Q: The target is the PTS system mannose-specific EIIAB component (EIIAB-Man), or possibly one domain of it.

Target sequence: MAISFVRIDDRVIHGQLVTRWARELPCDGIVAIDDEVAADPLLSQVMIGAVPDTKVWLFDVATAIAKLPKVIASDKRYFVIGKSPVTLQRLCAAGISLENHNGKINVGPMSAREQTTTIGPNQSVTAQEIAAFDYLAGLGHEIDFRLVPDASHYSWADAQKKLK

Starting minibinder: SAEEKMRRKAAKQFKKVAPLLNARLAKLNPEQRKALLEQIQEEVDEGMEDQPPMGAQLNELVKEKQREVAAELQ

Here is the predicted structure of the unmutated complex.
Amino acid sequence: MAISFVRIDDRVIHGQLVTRWARELPCDGIVAIDDEVAADPLLSQVMIGAVPDTKVWLFDVATAIAKLPKVIASDKRYFVIGKSPVTLQRLCAAGISLENHNGKINVGPMSAREQTTTIGPNQSVTAQEIAAFDYLAGLGHEIDFRLVPDASHYSWADAQKKLK
Amino acid sequence: SAEEKMRRKAAKQFKKVAPLLNARLAKLNPEQRKALLEQIQEEVDEGMEDQPPMGAQLNELVKEKQREVAAELQ
């Protein structure tokens, strides 16, 4: 299976955290997906340089929809990382499968912002992000809020109880 | 040598980033420069102990620019 890990991280590539996951799961490269970073030559080069030992494909969402099927049709193993569940929702709505070897959509940090609700120690979510998580869970994906492999964690079902 | 390949890749990457950063900073006021440098520091893996040479060079450049901006904001 070409996708070995799917992660949401508000820094997209968070080097300290992604390195921990790469020790546990096969990673021949990272597909990082974010419209804002992909449009900025400075930020894109900084992000690519943050993981110099690892090949990075940095796409906006439209490019990811067009190219991701070819990238994952190889015998290489890829991490797919987006900035938010809305990013992943847009991929799935366009027919991209996020089925992966780890079997879950992992969620890393999601910082508190205006109009966010805190659902865990490292995650605060907007109404749009809640709807996107509901969408992904509705497709049958198990959503696992966990910073690093050995950290404490909770499920989307757990988070939904706090949102009531 | 894997270390020499990594060093050459890191040096090449830094050569791409440094002029882009300097050009962007030149267009910004001090408060905007401070915010951009903080963002870049967060994007660079500041916690990796065996960080490649490009990461170290970029951190040094960012810290230098942060000191310059701090002096301007006094």
């Amino acid at each position: 299976m070409a996708i070995s890990f799917v992660r949401i991280d508000d820094r997209v590539i968070h080097g300290q955290l992604v390195t921990r996951w790469a020790r546990e799961l096969p990673c021949d490269g990272i597909v990082a997906i974010d419209d804002e970073v992909a449009a900025d030559p400075l930020l894109s080069q900084v992000m690519i340089g943050a993981v110099p030992d690892t090949k990075v494909w940095l796409f906006d969402v439209a490019t990811a929809i067009a190219k991701l099927p070819k990238v994952i049709a190889s015998d290489k193993r890829y991490f797919v990382i987006g900035k938010s569940p809305v990013t992943l929702q847009r991929l799935c709505a366009a027919g991209i499968s996020l089925e992966n070897h780890n079997g879950k959509i992992n969620v890393g940090p999601m910082s508190a912002r205006e109009q966010t609700t805190t659902i865990g120690p490292n995650q605060s979510v907007t109404a749009q992000e809640i709807a996107a998580f509901d969408y992904l869970a509705g497709l049958g994906h198990e959503i696992d809020f966990r910073l690093v492999p050995d950290a404490s964690h909770y499920s989307w079902a757990d988070a939904q109880k706090k949102l009531k | 040598s894997a270390e020499e390949k990594m060093r050459r890749k890191a040096a090449k990457q830094f050569k791409k980033v440094a002029p882009l950063l300097n050009a962007r900073l030149a267009k910004l006021n001090p408060e905007q420069r401070k915010a951009l440098l903080e963002q870049i520091q967060e994007e660079v893996d500041e916690g990796m102990e065996d960080q490649p040479p490009m990461g170290a060079q970029l951190n040094e450049l960012v810290k230098e620019k942060q000191r310059e901006v701090a002096a301007e904001l006094q």

A: Every structure and every verdict on binding here is computed, not measured.

Q: How does the L36I variant, altered in the binder's second helix, compare with the starting design in predicted affinity?

A: It matches it closely, so the starting design remains the baseline. Leucine rests against target L42, whereas isoleucine only grazes it. Elsewhere, binder E46 gains a hydrogen bond to target H14, and binder K9 loses one to the backbone of target P52. Close contact from position 36 seems dispensable.

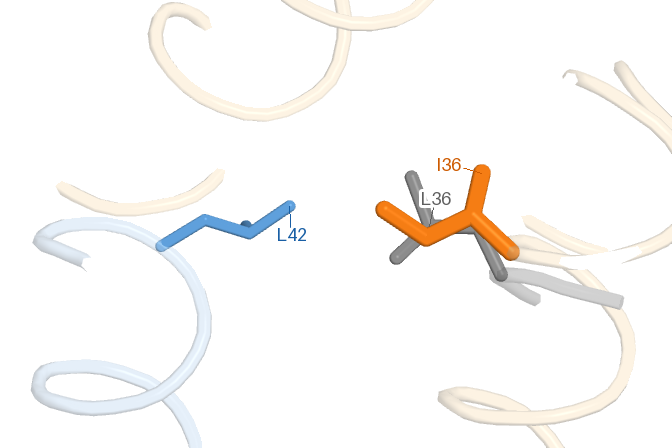
L36I is shown beside target L42, with the old side chain gray, the new one orange and the target's residues blue. Only one of the repeated predictions is pictured each time, with dashes for its possible hydrogen bonds; only those that persist from model to model count as bonds in the text.

Q: Is the D45S variant, also in the second helix, expected to keep, gain or lose binding?

A: It is likely to keep it, and the baseline stands. The aspartate lies against target Q16 and hydrogen bonds to its backbone, while the shorter serine makes no lasting contact. Binder K9 again loses its backbone hydrogen bond. These polar contacts apparently add little, perhaps because water can replace them.

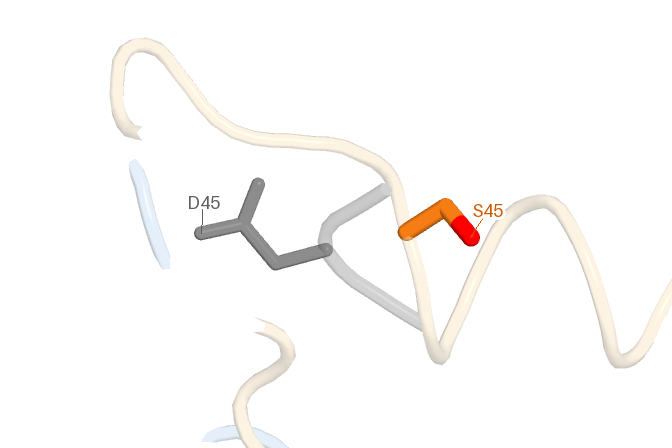
D45S is shown with the old binder laid onto the new pose, and no target residue is near enough to be drawn.

Q: Would you expect G55Y, in the third helix, to destabilise the complex?

A: No, the complex is likely stabilised, and this variant becomes the baseline. Glycine makes no steady contact. Tyrosine lies across target V46, G49 and A50 and hydrogen bonds to the backbone of V46 and A50. Binder P52 also picks up target A50, though binder M6 leaves target D53 and binder M54 leaves target G49. Small target residues leave backbone accessible, which plausibly suits a flat ring tipped with a hydroxyl.

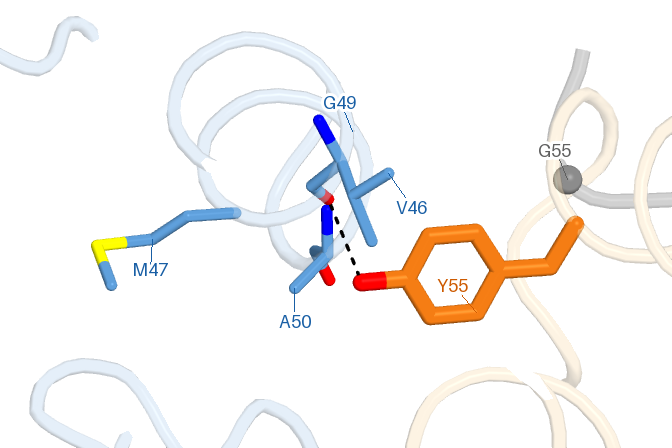
G55Y is shown with target V46, M47, G49 and A50.

Q: In predicted affinity, where does Q13W, in the first helix, stand against the new baseline?

A: It is about level and is not kept. Glutamine just brushes target I48 and G49. Tryptophan covers target Q45, V46 and G49 and hydrogen bonds to the backbone of Q45. Binder K9 trades its backbone hydrogen bond for a salt bridge with target D53, while binder P52 loses hold of target A50 and P52. The gains and losses may cancel.

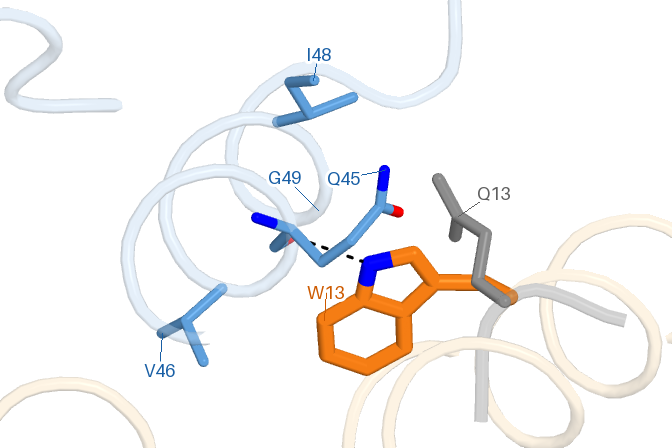
Q13W is shown with target Q45, V46, I48 and G49.

Q: Should the L36Y variant keep, gain or lose binding?

A: It is likely to lose binding, so it is dropped. In this baseline, leucine only skims target L42. Tyrosine sits against it and hydrogen bonds to target D40. Among other shifts, however, binder R24 comes off target L42 and binder L58 comes off target V46. The ring may be too bulky here, making its own contacts at its neighbours' expense.

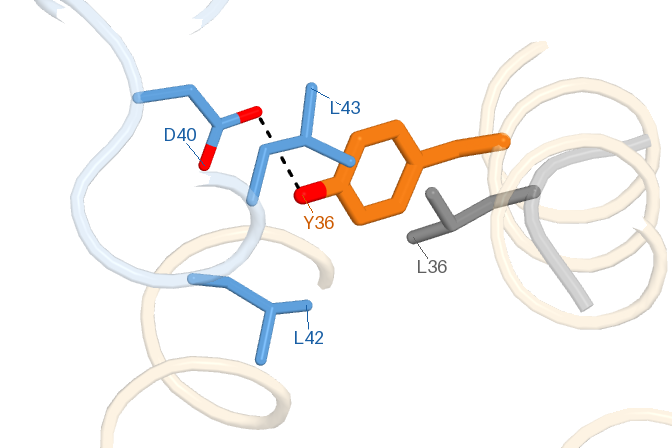
L36Y is shown with target D40, L42 and L43.

Q: Would L20V, in the first helix, destabilise the complex?

A: Yes, the prediction is a large destabilisation, and the baseline keeps its leucine. That leucine spans target P41 and L42, but valine reaches only L42. The shorter side chain probably leaves part of this hydrophobic patch uncovered, and its branching near the backbone is also less suited to a helix.

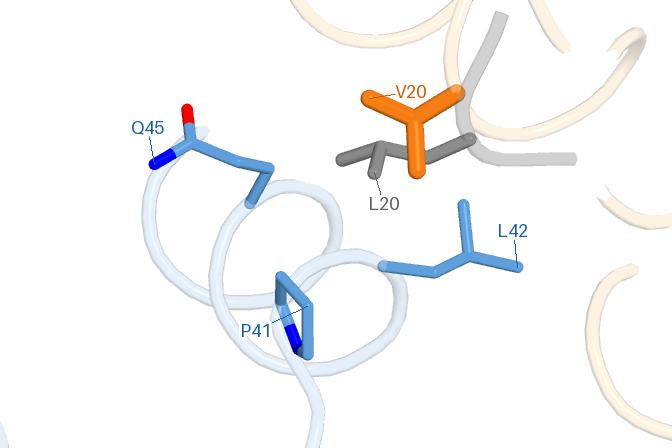
L20V is shown with target P41, L42 and Q45.

Q: How does the neighbouring mutation, L21H, compare with the baseline?

A: Its predicted affinity falls far short, and it is set aside. Leucine 21 nestles against target L42. With histidine, the binder cannot be placed reliably on the target, so its new contacts are unknown. A polar ring presumably fits badly where a greasy side chain meets another leucine.

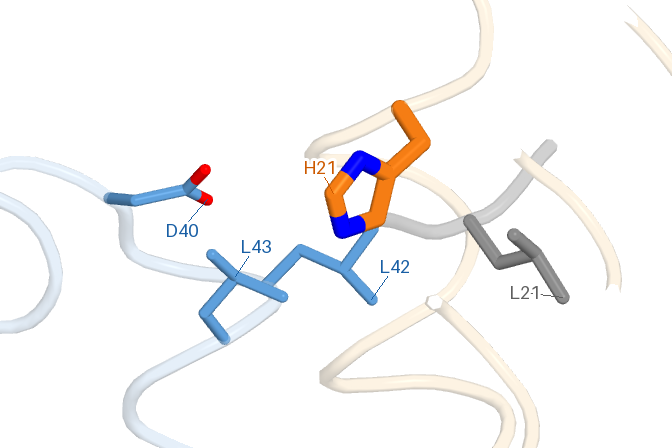
L21H is shown with target D40, L42 and L43, the variant laid onto the earlier design's pose.

Q: Is the P53L variant, near the beginning of the third helix, expected to keep, gain or lose binding?

A: It is likely to gain binding, and it becomes the baseline, carrying Y55 with it. The proline only grazes target P52, and leucine has no steady target contact. Instead, binder K9 forms a salt bridge with target D53, and binder Q13 hydrogen bonds to the backbone of target Q45 and V46, while binder P52 lets go of target A50 and P52. The benefit looks indirect: removing a rigid proline may let the helices settle differently.

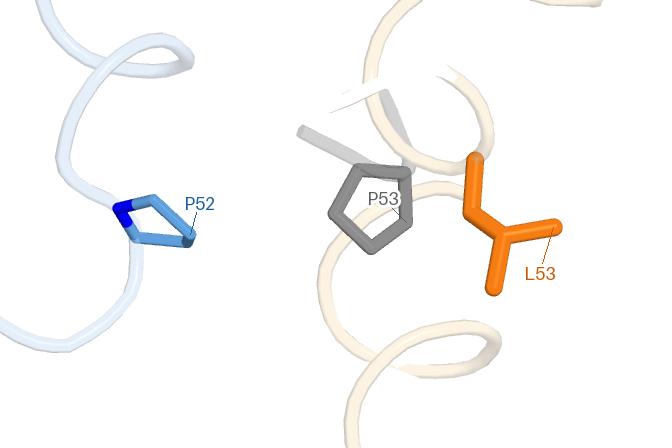
P53L is shown with target P52.

Q: Would you expect Q51H, in the loop before that helix, to destabilise the complex?

A: No, stability likely stays the same, and the baseline is unchanged. Glutamine touches target A50 and P52, whereas histidine keeps only P52. The contact with A50 from this loop seems to matter little.

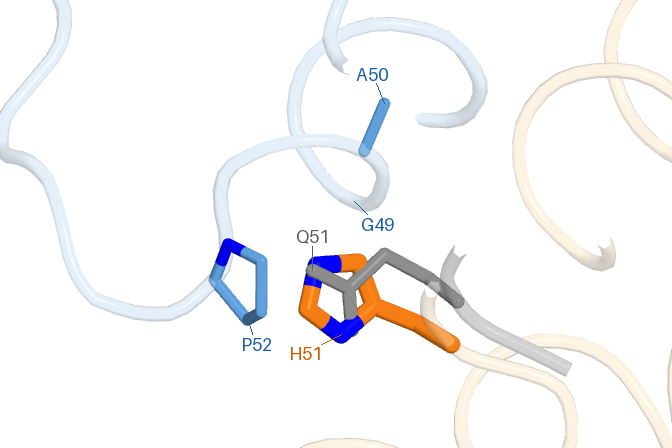
Q51H is shown with target G49, A50 and P52.

Q: How does K5R, early in the first helix, compare in predicted affinity?

A: It comes out much like the baseline and is not adopted. Lysine has no lasting contact, while arginine forms a salt bridge with target D53. Binder K9 already pairs with that aspartate, and an extra charge pair at the rim may be worth little.

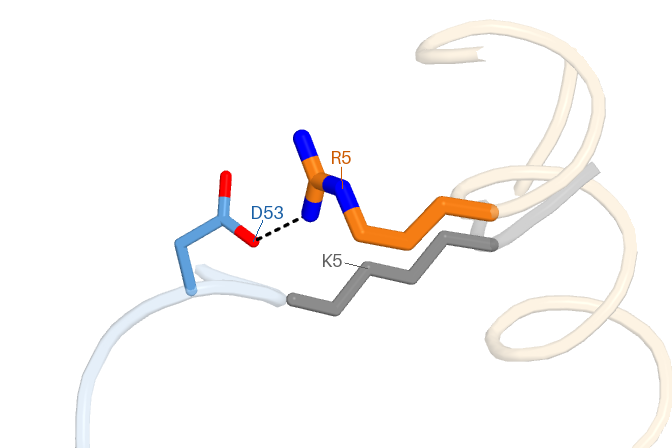
K5R is shown with target D53.

Q: Should the M6D variant, one residue along, keep, gain or lose binding?

A: It is likely to keep it, so methionine stays. Methionine leans on target P52, and aspartate makes no steady contact. Binder K9 also stops resting on that proline, and binder Q13 loses its hydrogen bond to the backbone of target V46. That these losses cost so little suggests none is essential.

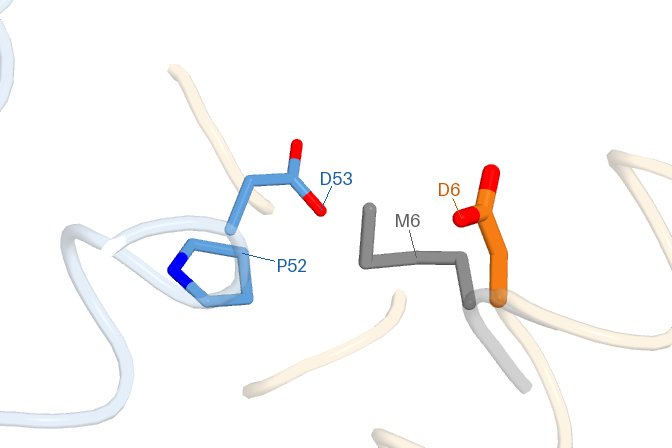
M6D is shown with target P52 and D53.

Q: Would E46R, a charge reversal in the second helix, destabilise the complex?

A: No, the modelled stability is about the same, and the baseline holds. Glutamate lies along target R11 and hydrogen bonds to target H14. Arginine still touches R11 but brings like charges together, and binder E43 loses its salt bridge to R11. Meanwhile, the backbone of binder E49 hydrogen bonds to target Q16, and binder D50 bonds to the backbone of target G15. This polar region may compensate by rearranging.

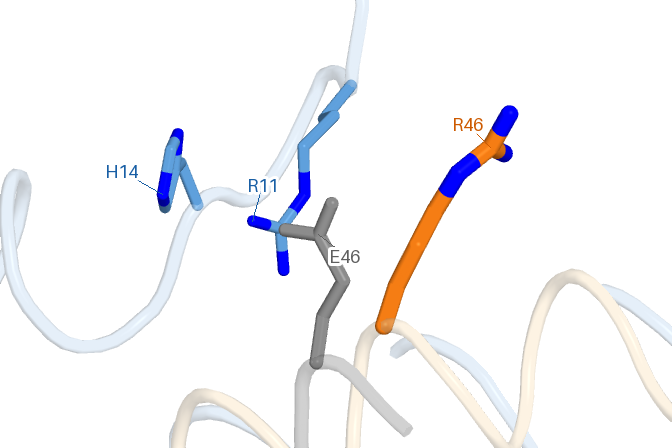
E46R is shown with target R11 and H14.

Q: How does the L36T variant compare with the baseline?

A: Its predicted affinity is a close match, and it is not carried forward. Leucine contacts target L42 in this baseline, and threonine does not do so steadily. Together with isoleucine and tyrosine, this suggests that position 36 can give up contact more easily than it can take a large ring.

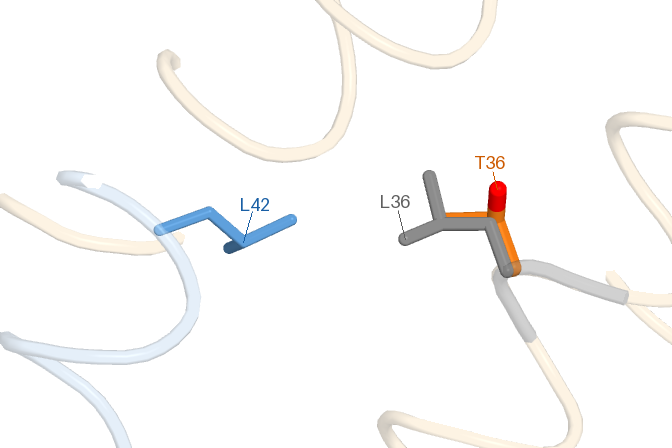
L36T is shown with target L42.

Q: Is the I40W variant, in the middle of the second helix, expected to keep, gain or lose binding?

A: It is likely to lose a great deal, and it is rejected. Isoleucine fits against target L42 and V46. Tryptophan touches these and target L43 as well. Binder Q13 and K16 make new contacts with target Q45, but binder L36 leaves target L42, binder E43 leaves target L43, and Q13 loses its bond to the backbone of target V46. The ring probably crowds an already snug site.

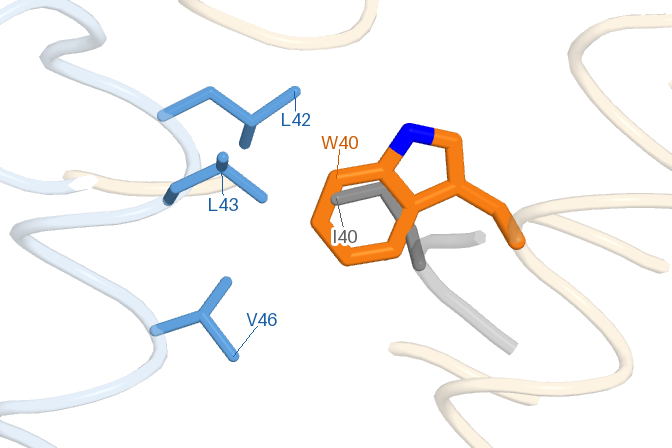
I40W is shown with target L42, L43 and V46.

Q: Would you expect the adjacent mutation, Q39M, to destabilise the complex?

A: Yes, it is likely destabilised severely, so glutamine stays. Glutamine only brushes target L43, while methionine settles against it. Binder E43 loses its contact with L43, and binder V17 and Q13 lose theirs with target V46. Methionine may shift the binder's seating, though the contacts do not fully explain so large a drop.

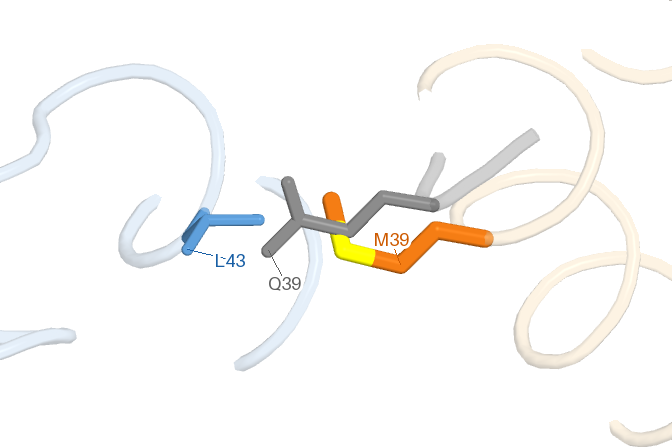
Q39M is shown with target L43.

Q: How does the L20F variant compare with the baseline in predicted affinity?

A: It falls far short and is discarded. Phenylalanine touches target P41 and L42, just as leucine does. Elsewhere, binder D50 gains a hydrogen bond to the backbone of target Q16, and binder E43 leaves target L43. These changes hardly account for the loss. Since valine also fares badly, the site seems to need leucine's particular shape.

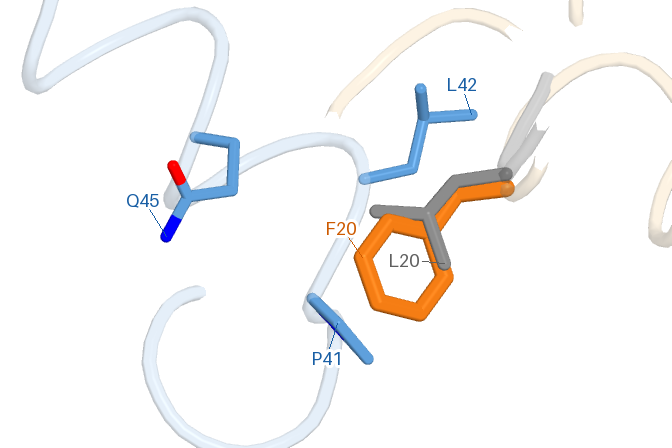
L20F is shown with target P41, L42 and Q45.

Q: Which design comes out best overall?

A: The one combining G55Y and P53L. It is predicted to bind far better than the starting design, and its interface is modelled with confidence.

Final sequence: SAEEKMRRKAAKQFKKVAPLLNARLAKLNPEQRKALLEQIQEEVDEGMEDQPLMYAQLNELVKEKQREVAAELQ

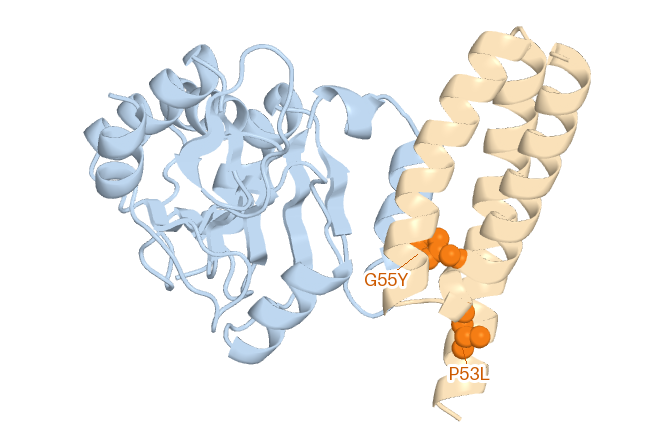
The whole final complex is shown with the target pale blue, the binder pale orange and the side chains that differ from the start as orange spheres.

Q: What does this target want from a binder?

A: The predictions favor a closely fitted hydrophobic surface over target P41, L42 and V46. Binder L20, L21 and I40 appear to carry it, with V17 and L58 also touching V46, and medium-sized aliphatic side chains suit it. Next to this, they favor tyrosine at binder position 55, covering target G49 and A50 and bonding to the target's backbone. At binder position 53 they prefer leucine to proline, probably for the binder's own shape.

The edges look more forgiving. The mutations tried at binder positions 5, 6, 13, 45, 46 and 51 barely move predicted binding, even where they add or remove polar contacts.

The predictions argue against large rings at binder positions 20, 36 and 40, shortening L20 to valine, a polar ring at 21, and methionine in place of Q39. Around target L42, they favor preserving the existing fit over adding contacts.